The starting design was a 113-residue nanobody set against a BRCT domain of DNA topoisomerase 2-binding protein 1-A from Xenopus laevis. All the structures and binding outcomes here were computed, and none has been checked by experiment.

Target sequence: SKEETLKERRFQLSSLDPQERIDYSQLIEELGGVVIEKQCFDPSCTHIVVGHPLRNEKYLASMAAGKWVLHRSYLEACRAAKRFIQEEDYEW

Starting nanobody: QVQLQESGGGLVQPGGSLRLSCAASGTISRLYFMGWYRQAPGKERELVASIAKRDSTVYAESVEGRFTISRDNVKNTLYLQMNSLKPEDTAMYYCRDFFTDSWGQGTQVTVSS

Residues are numbered sequentially along each chain, without an antibody numbering scheme. The binder's CDR2 loop gathered around target Asp89: Ala52 rested against it, Lys53 and Ser56 hydrogen-bonded to it, and Arg54 formed salt bridges with both it and its neighbor Glu88. The binder's Phe33, in CDR1, and Phe98, in CDR3, lay against target Ser73, while its Leu47 and Val58 covered alanines farther along the same helix. Target Arg72 sat beside two charged CDR3 residues, Arg96 and Asp101. This design was the first reference, the best so far against which a variant was judged.

In round one, grafting arginine 96 to isoleucine and phenylalanine 98 to tyrosine onto the reference loosened its predicted grip. Ile96 removed a positive charge near target Arg72 but hardly reached that residue. Tyr98 kept the ring's contacts with target Ser73 and Glu76 and added His71. These contacts offered no clear reason for the setback, and both mutations were dropped.

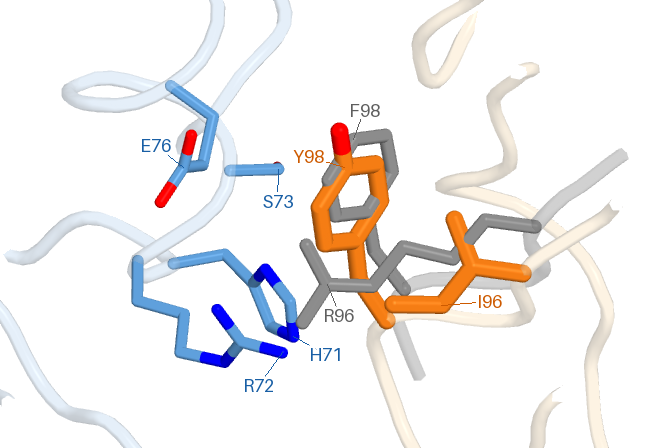
Arginine 96 to isoleucine and phenylalanine 98 to tyrosine, with old side chains in gray, new ones in orange, and target His71, Arg72, Ser73 and Glu76 in blue. Each close-up shows one of several predicted models, with close polar atoms joined by dashes; the discussion ignores those that don't recur across predictions.

Serine 56 to glutamate, in round two, appeared highly detrimental to predicted binding. The serine had hydrogen-bonded to target Asp89, whereas the variant could not be placed reliably on the target. A longer, negatively charged side chain beside an aspartate could have caused crowding, repulsion or both.

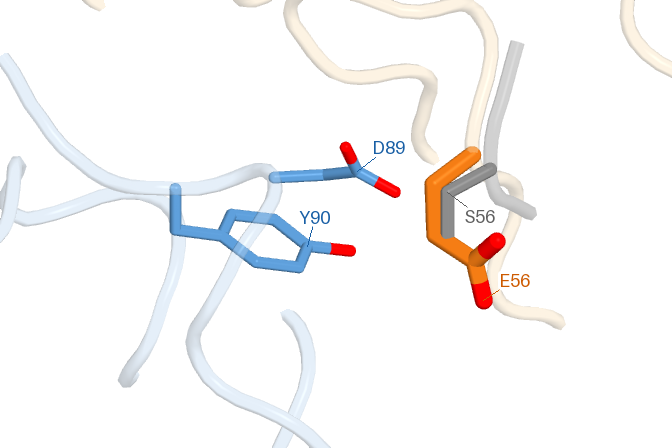
Serine 56 to glutamate, near target Asp89 and Tyr90.

Round three's mutation, valine 58 to serine within CDR2, disfavored binding in the model. Valine had nestled against target Ala77 and Ala81, which serine only grazed. Binder Lys53 and Ala60 picked up contacts, but Glu61 lost its salt bridge to target Lys82. The alanines' methyl groups probably suited a nonpolar partner better than a small hydroxyl.

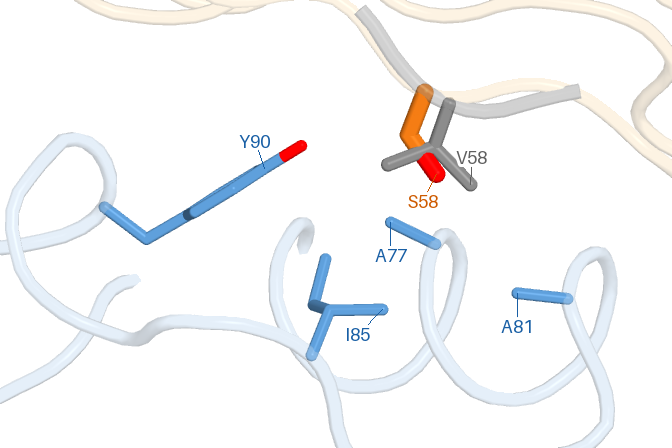
Valine 58 to serine, among target Ala77, Ala81, Ile85 and Tyr90.

Adding lysine 53 to glutamate and phenylalanine 98 to serine in round four greatly weakened the predicted hold. Lys53 had hydrogen-bonded to the backbone of target Asp89 and Glu91, and Phe98 had covered target Ser73 and Glu76. No dependable pose emerged. Either the charge reversal beside an acidic loop or the loss of a large nonpolar side chain could have been responsible.

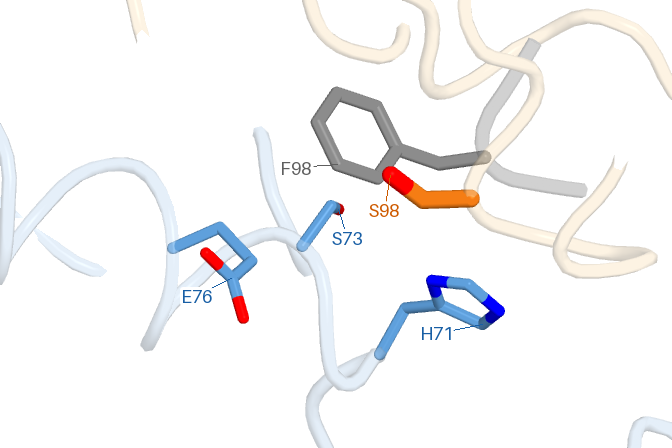
Phenylalanine 98 to serine, beside target His71, Ser73 and Glu76.

Serine 56 to glutamine, in round five, looked very damaging to modelled binding. The serine's snug contact with target Asp89 again gave way to an uncertain pose. Glutamine is about as long as glutamate but uncharged, so size became the likelier common problem.

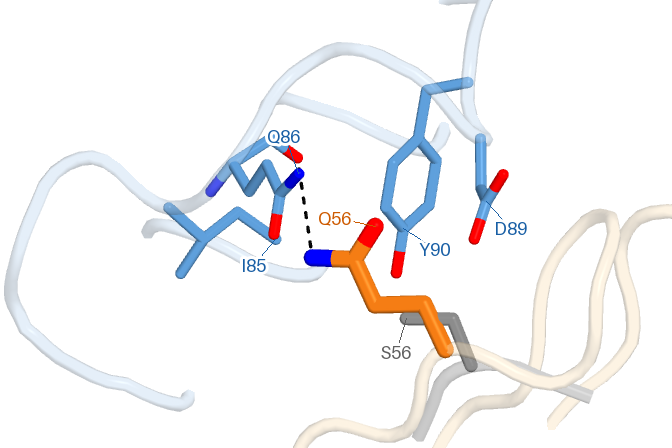
Serine 56 to glutamine, with target Ile85, Gln86, Asp89 and Tyr90.

In round six, serine 56 to alanine had an essentially neutral influence on predicted binding. Alanine still touched target Asp89, although the hydrogen bond disappeared, as did binder Arg54's salt bridge to target Glu88. Being compact apparently mattered more here than offering a hydroxyl. The reference kept its serine.

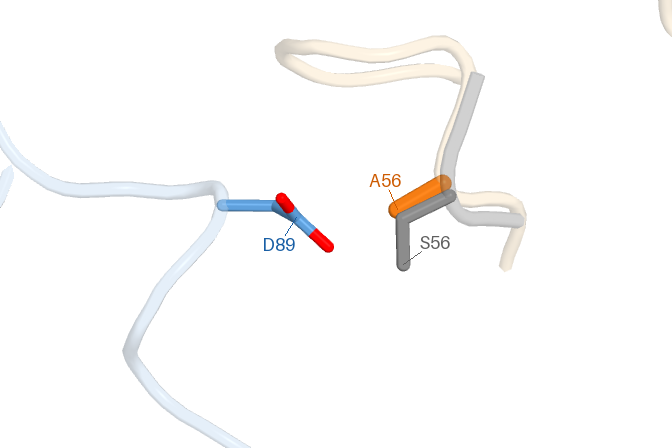
Serine 56 to alanine, next to target Asp89.

Round seven grafted on serine 50 to aspartate and arginine 54 to lysine, and the computed grip loosened. Ser50 had only brushed target Ala77 and Tyr90, while Arg54 had paired with target Glu88 and Asp89. The variant's placement was too uncertain to read. Aspartate may have been costly to bury, or lysine less able than arginine to span neighboring acids.

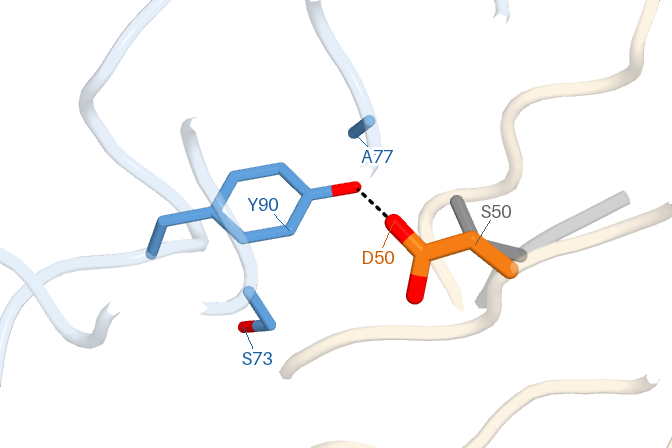
Serine 50 to aspartate, near target Ser73, Ala77 and Tyr90.

Valine 58 to alanine with aspartate 101 to tryptophan, in round eight, appeared severely detrimental to predicted binding. One mutation trimmed the side chain covering target Ala77 and Ala81, and the other put a bulky ring in place of target Arg72's salt-bridge partner. There was no trustworthy pose, and the two effects could not be separated.

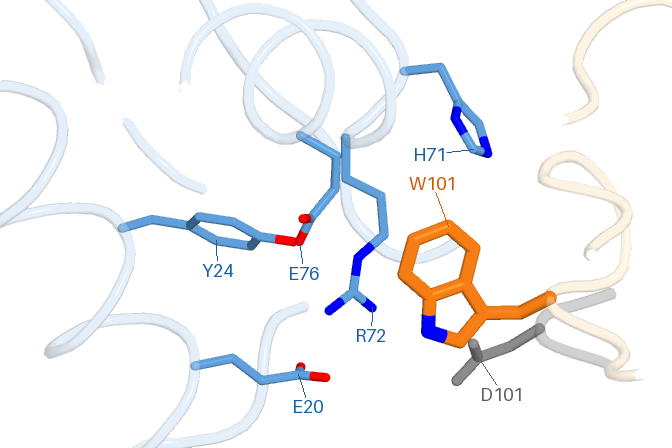
Aspartate 101 to tryptophan, with target Glu20, Tyr24, His71, Arg72 and Glu76.

In round nine, aspartate 101 to asparagine within CDR3 favored binding in the model and became the new reference. The contacts alone did not explain this: the salt bridge to target Arg72 vanished, and asparagine found no consistent partner. One possibility is that acidic target residues in the vicinity, such as Glu20, made a negative charge unwelcome overall.

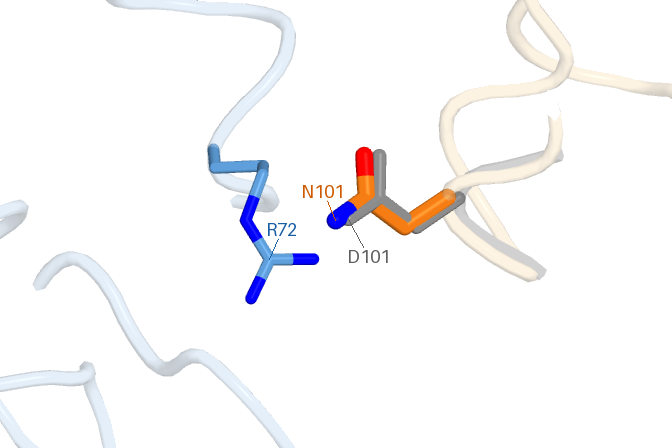
Aspartate 101 to asparagine, beside target Arg72.

Introducing alanine 52 to valine into that reference in round ten sharply loosened its predicted grip. Alanine had touched target Asp89 and Tyr90, but valine kept only Tyr90. Binder Lys53 also lost its backbone hydrogen bond to Asp89, and binder Arg54 stopped leaning on that residue. The extra methyl groups seemed to wedge CDR2 away from the target loop.

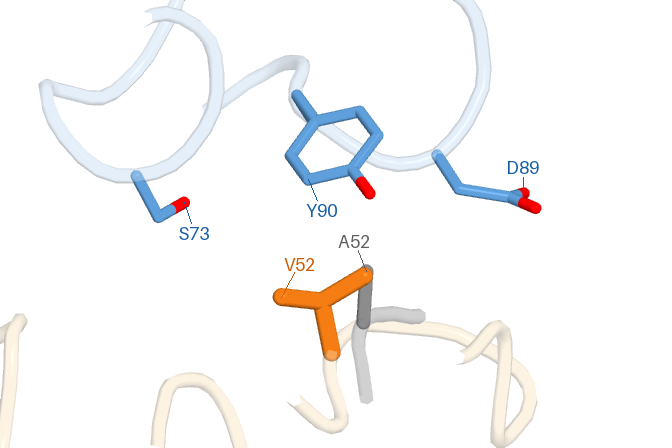
Alanine 52 to valine, with target Ser73, Asp89 and Tyr90.

Phenylalanine 33 to serine and phenylalanine 98 to leucine, paired in round eleven, looked harmful to computed binding. Ser33 traded the ring's packing against target His71, Ser73 and Tyr90 for a hydrogen bond to Ser73. Leu98 stayed against target Ser73 and Glu76, and its backbone bonded to Arg72. The lost ring contacts may have outweighed these and other gains, though neither mutation was tested alone.

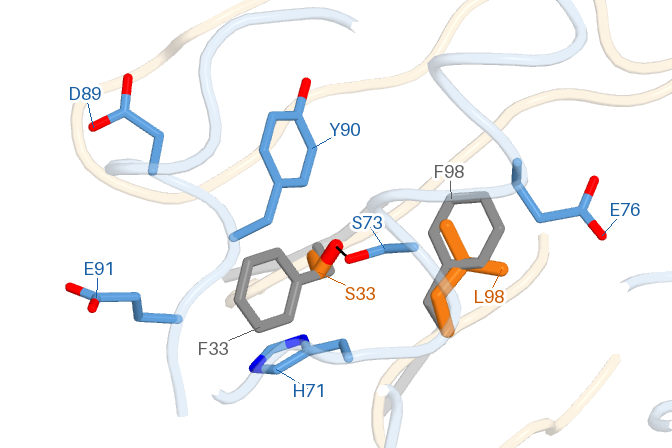
Phenylalanine 33 to serine and phenylalanine 98 to leucine, around target His71, Ser73, Glu76 and Tyr90.

Round twelve placed serine 50 to arginine and alanine 52 to arginine within the binding region, which strongly disfavored predicted binding. The small originals had fitted close to target Tyr90, and the variant found no convincing pose. Positive charge might seem suited to this acidic target, but there was probably no room for such long side chains.

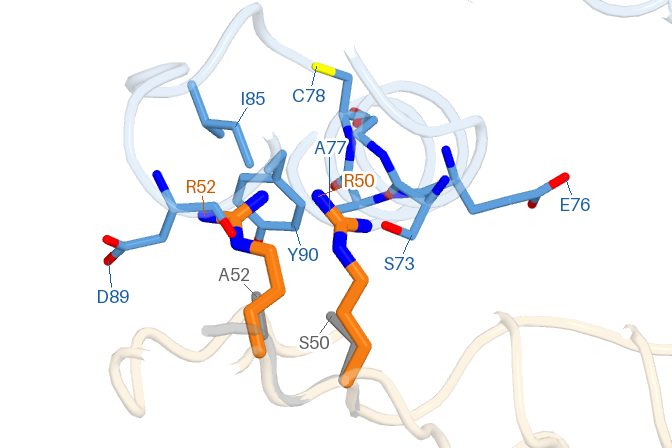
Serine 50 to arginine and alanine 52 to arginine, overlaid on the reference pose near target Ser73, Ala77, Asp89 and Tyr90.

In round thirteen, grafting phenylalanine 33 to aspartate and serine 56 to threonine onto the reference improved its predicted grip, and both were carried forward. Asp33 gave up the ring's contacts with target His71 and Tyr90 but both touched and hydrogen-bonded to Ser73. Thr56 preserved the hydrogen bond and packing with target Asp89, consistent with a preference for short side chains there. Elsewhere, binder Phe99 reached target His71, and binder Ala52 slipped off target Asp89. Neither mutation could be credited individually.

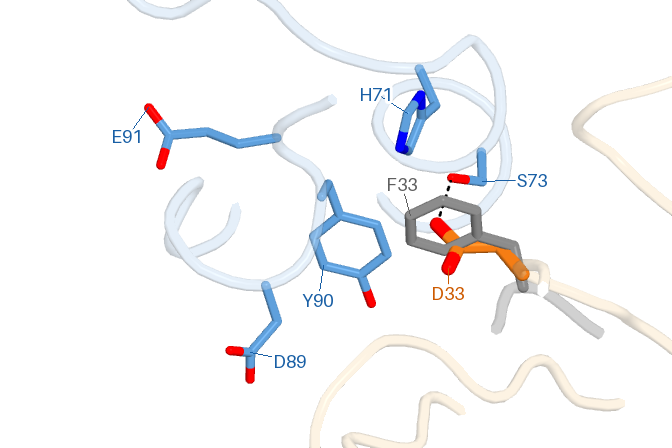
Phenylalanine 33 to aspartate, among target His71, Ser73, Asp89, Tyr90 and Glu91.

Phenylalanine 98 to leucine with phenylalanine 99 to valine, in round fourteen, appeared beneficial to modelled binding, and the pair joined the reference. Leu98 did what the ring had been doing, lying against target Ser73 and Glu76 with a backbone hydrogen bond to Arg72. Val99 kept contact with target His71 and added Trp92, plus its own backbone bond to Arg72. Smaller nonpolar side chains may have let CDR3 settle closer. Leu98 had now featured in both a loss and a gain, a reminder that paired mutations share their verdict.

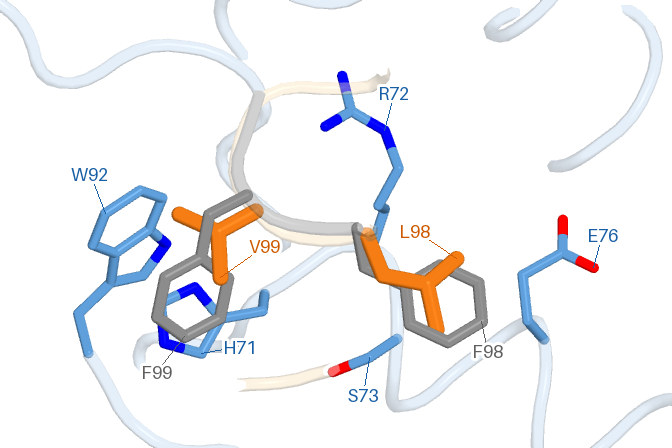
Phenylalanine 98 to leucine and phenylalanine 99 to valine, with target His71, Arg72, Ser73, Glu76 and Trp92.

Serine 50 to histidine within CDR2, in round fifteen, was predicted to disfavor binding heavily. Where serine had skimmed target Ala77, histidine pressed against Ser73, Ala77 and Tyr90, and binder Val58 and Glu61 gained contacts too. Yet the backbone bond between binder Lys53 and target Asp89 broke, as in round ten. The ring probably made its contacts at the cost of unseating CDR2.

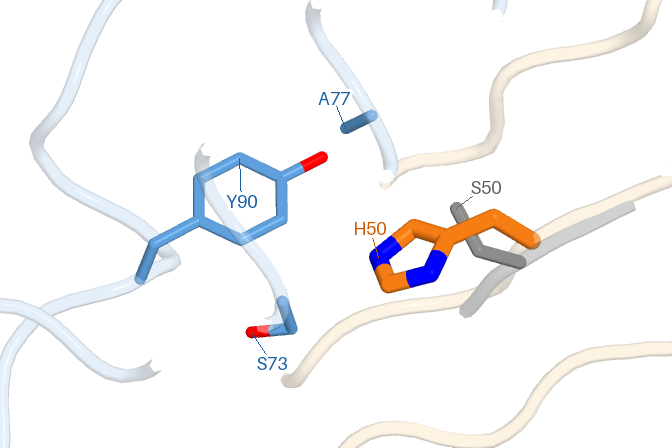
Serine 50 to histidine, beside target Ser73, Ala77 and Tyr90.

Round sixteen added serine 50 to asparagine and asparagine 101 to aspartate, leaving the predicted hold far weaker. Asn50 made only glancing contact with target Ser73, Ala77 and Tyr90. Asp101 touched target Arg72, as the reference's asparagine by now did, but brought negative charge near target Asp17 and Glu20. New contacts from binder Asp33 and Val58 did not compensate. This fitted the repulsion suggested in round nine, although added bulk at position 50 may also have hurt.

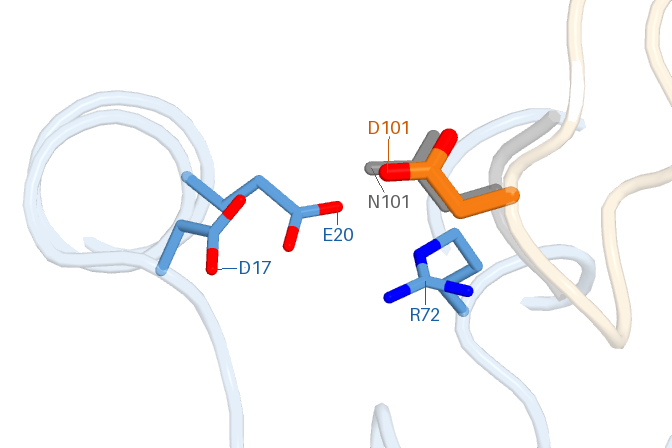
Asparagine 101 to aspartate, near target Asp17, Glu20 and Arg72.

In round seventeen, valine 99 to phenylalanine with asparagine 101 to aspartate appeared highly detrimental to computed binding. Phe99 retained target His71 but lost Trp92 and the backbone bond to Arg72, while Asp101 again lay near target Glu20. Binder Leu98 gained a backbone bond to target His71, but CDR2 lost its backbone pairing with target Asp89 and its salt bridge to Glu88. Changes in CDR3 thus seemed able to disturb the other side of the interface.

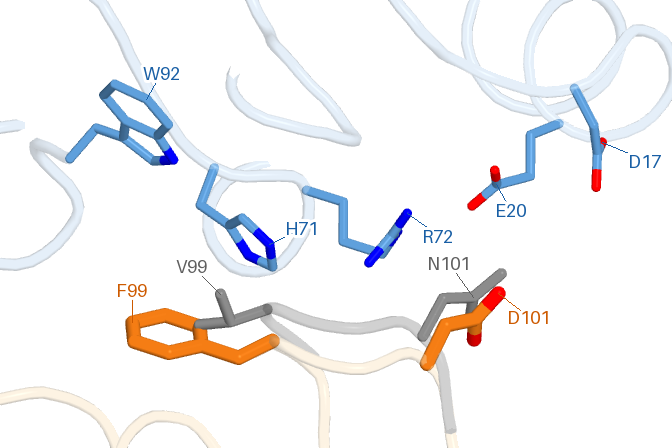
Valine 99 to phenylalanine and asparagine 101 to aspartate, with target Asp17, Glu20, His71, Arg72 and Trp92.

The best design overall was the one from round fourteen, carrying Asp33, Thr56, Leu98, Val99 and Asn101. Its predicted binding was far better than the starting design's, and its interface was modelled with confidence.

Final nanobody: QVQLQESGGGLVQPGGSLRLSCAASGTISRLYDMGWYRQAPGKERELVASIAKRDTTVYAESVEGRFTISRDNVKNTLYLQMNSLKPEDTAMYYCRDLVTNSWGQGTQVTVSS

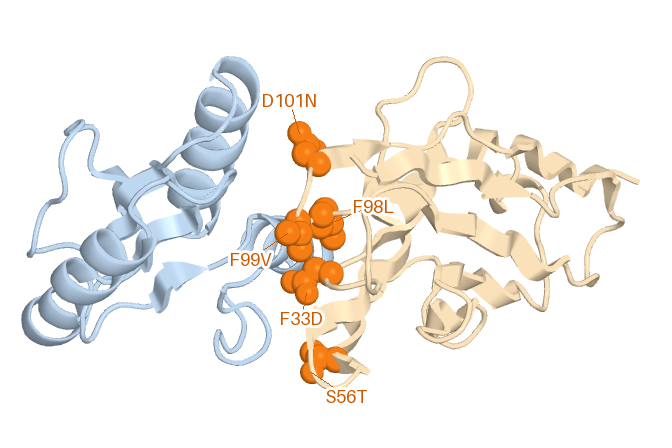
The whole final complex, with the target in pale blue, the binder in pale orange and the side chains that differ from the start as orange spheres.

Taken together, the predictions favored a binder whose CDR2 lay close against the target's acidic loop, with Lys53 paired backbone to backbone with target Asp89 and Arg54 bridging target Glu88 and Asp89. That fit went with small binder residues around them: serine at 50, alanine at 52, and a short side chain such as threonine at 56. Along the target helix, they favored nonpolar cover from binder Leu47 and Val58, and accommodated an aspartate at 33 bonded to target Ser73. In the final model, binder Tyr37 also hydrogen-bonded to target Glu76, and binder Arg96 formed salt bridges with target Glu20 and Glu76.

In CDR3, the preferred combination was leucine and valine at 98 and 99, their backbones bonded to target Arg72, with neutral asparagine at 101. The predictions argued against bulk at binder positions 50 and 52, long side chains at 56, a small polar residue at 58 and negative charge at 101, even where such a change offered extra contacts.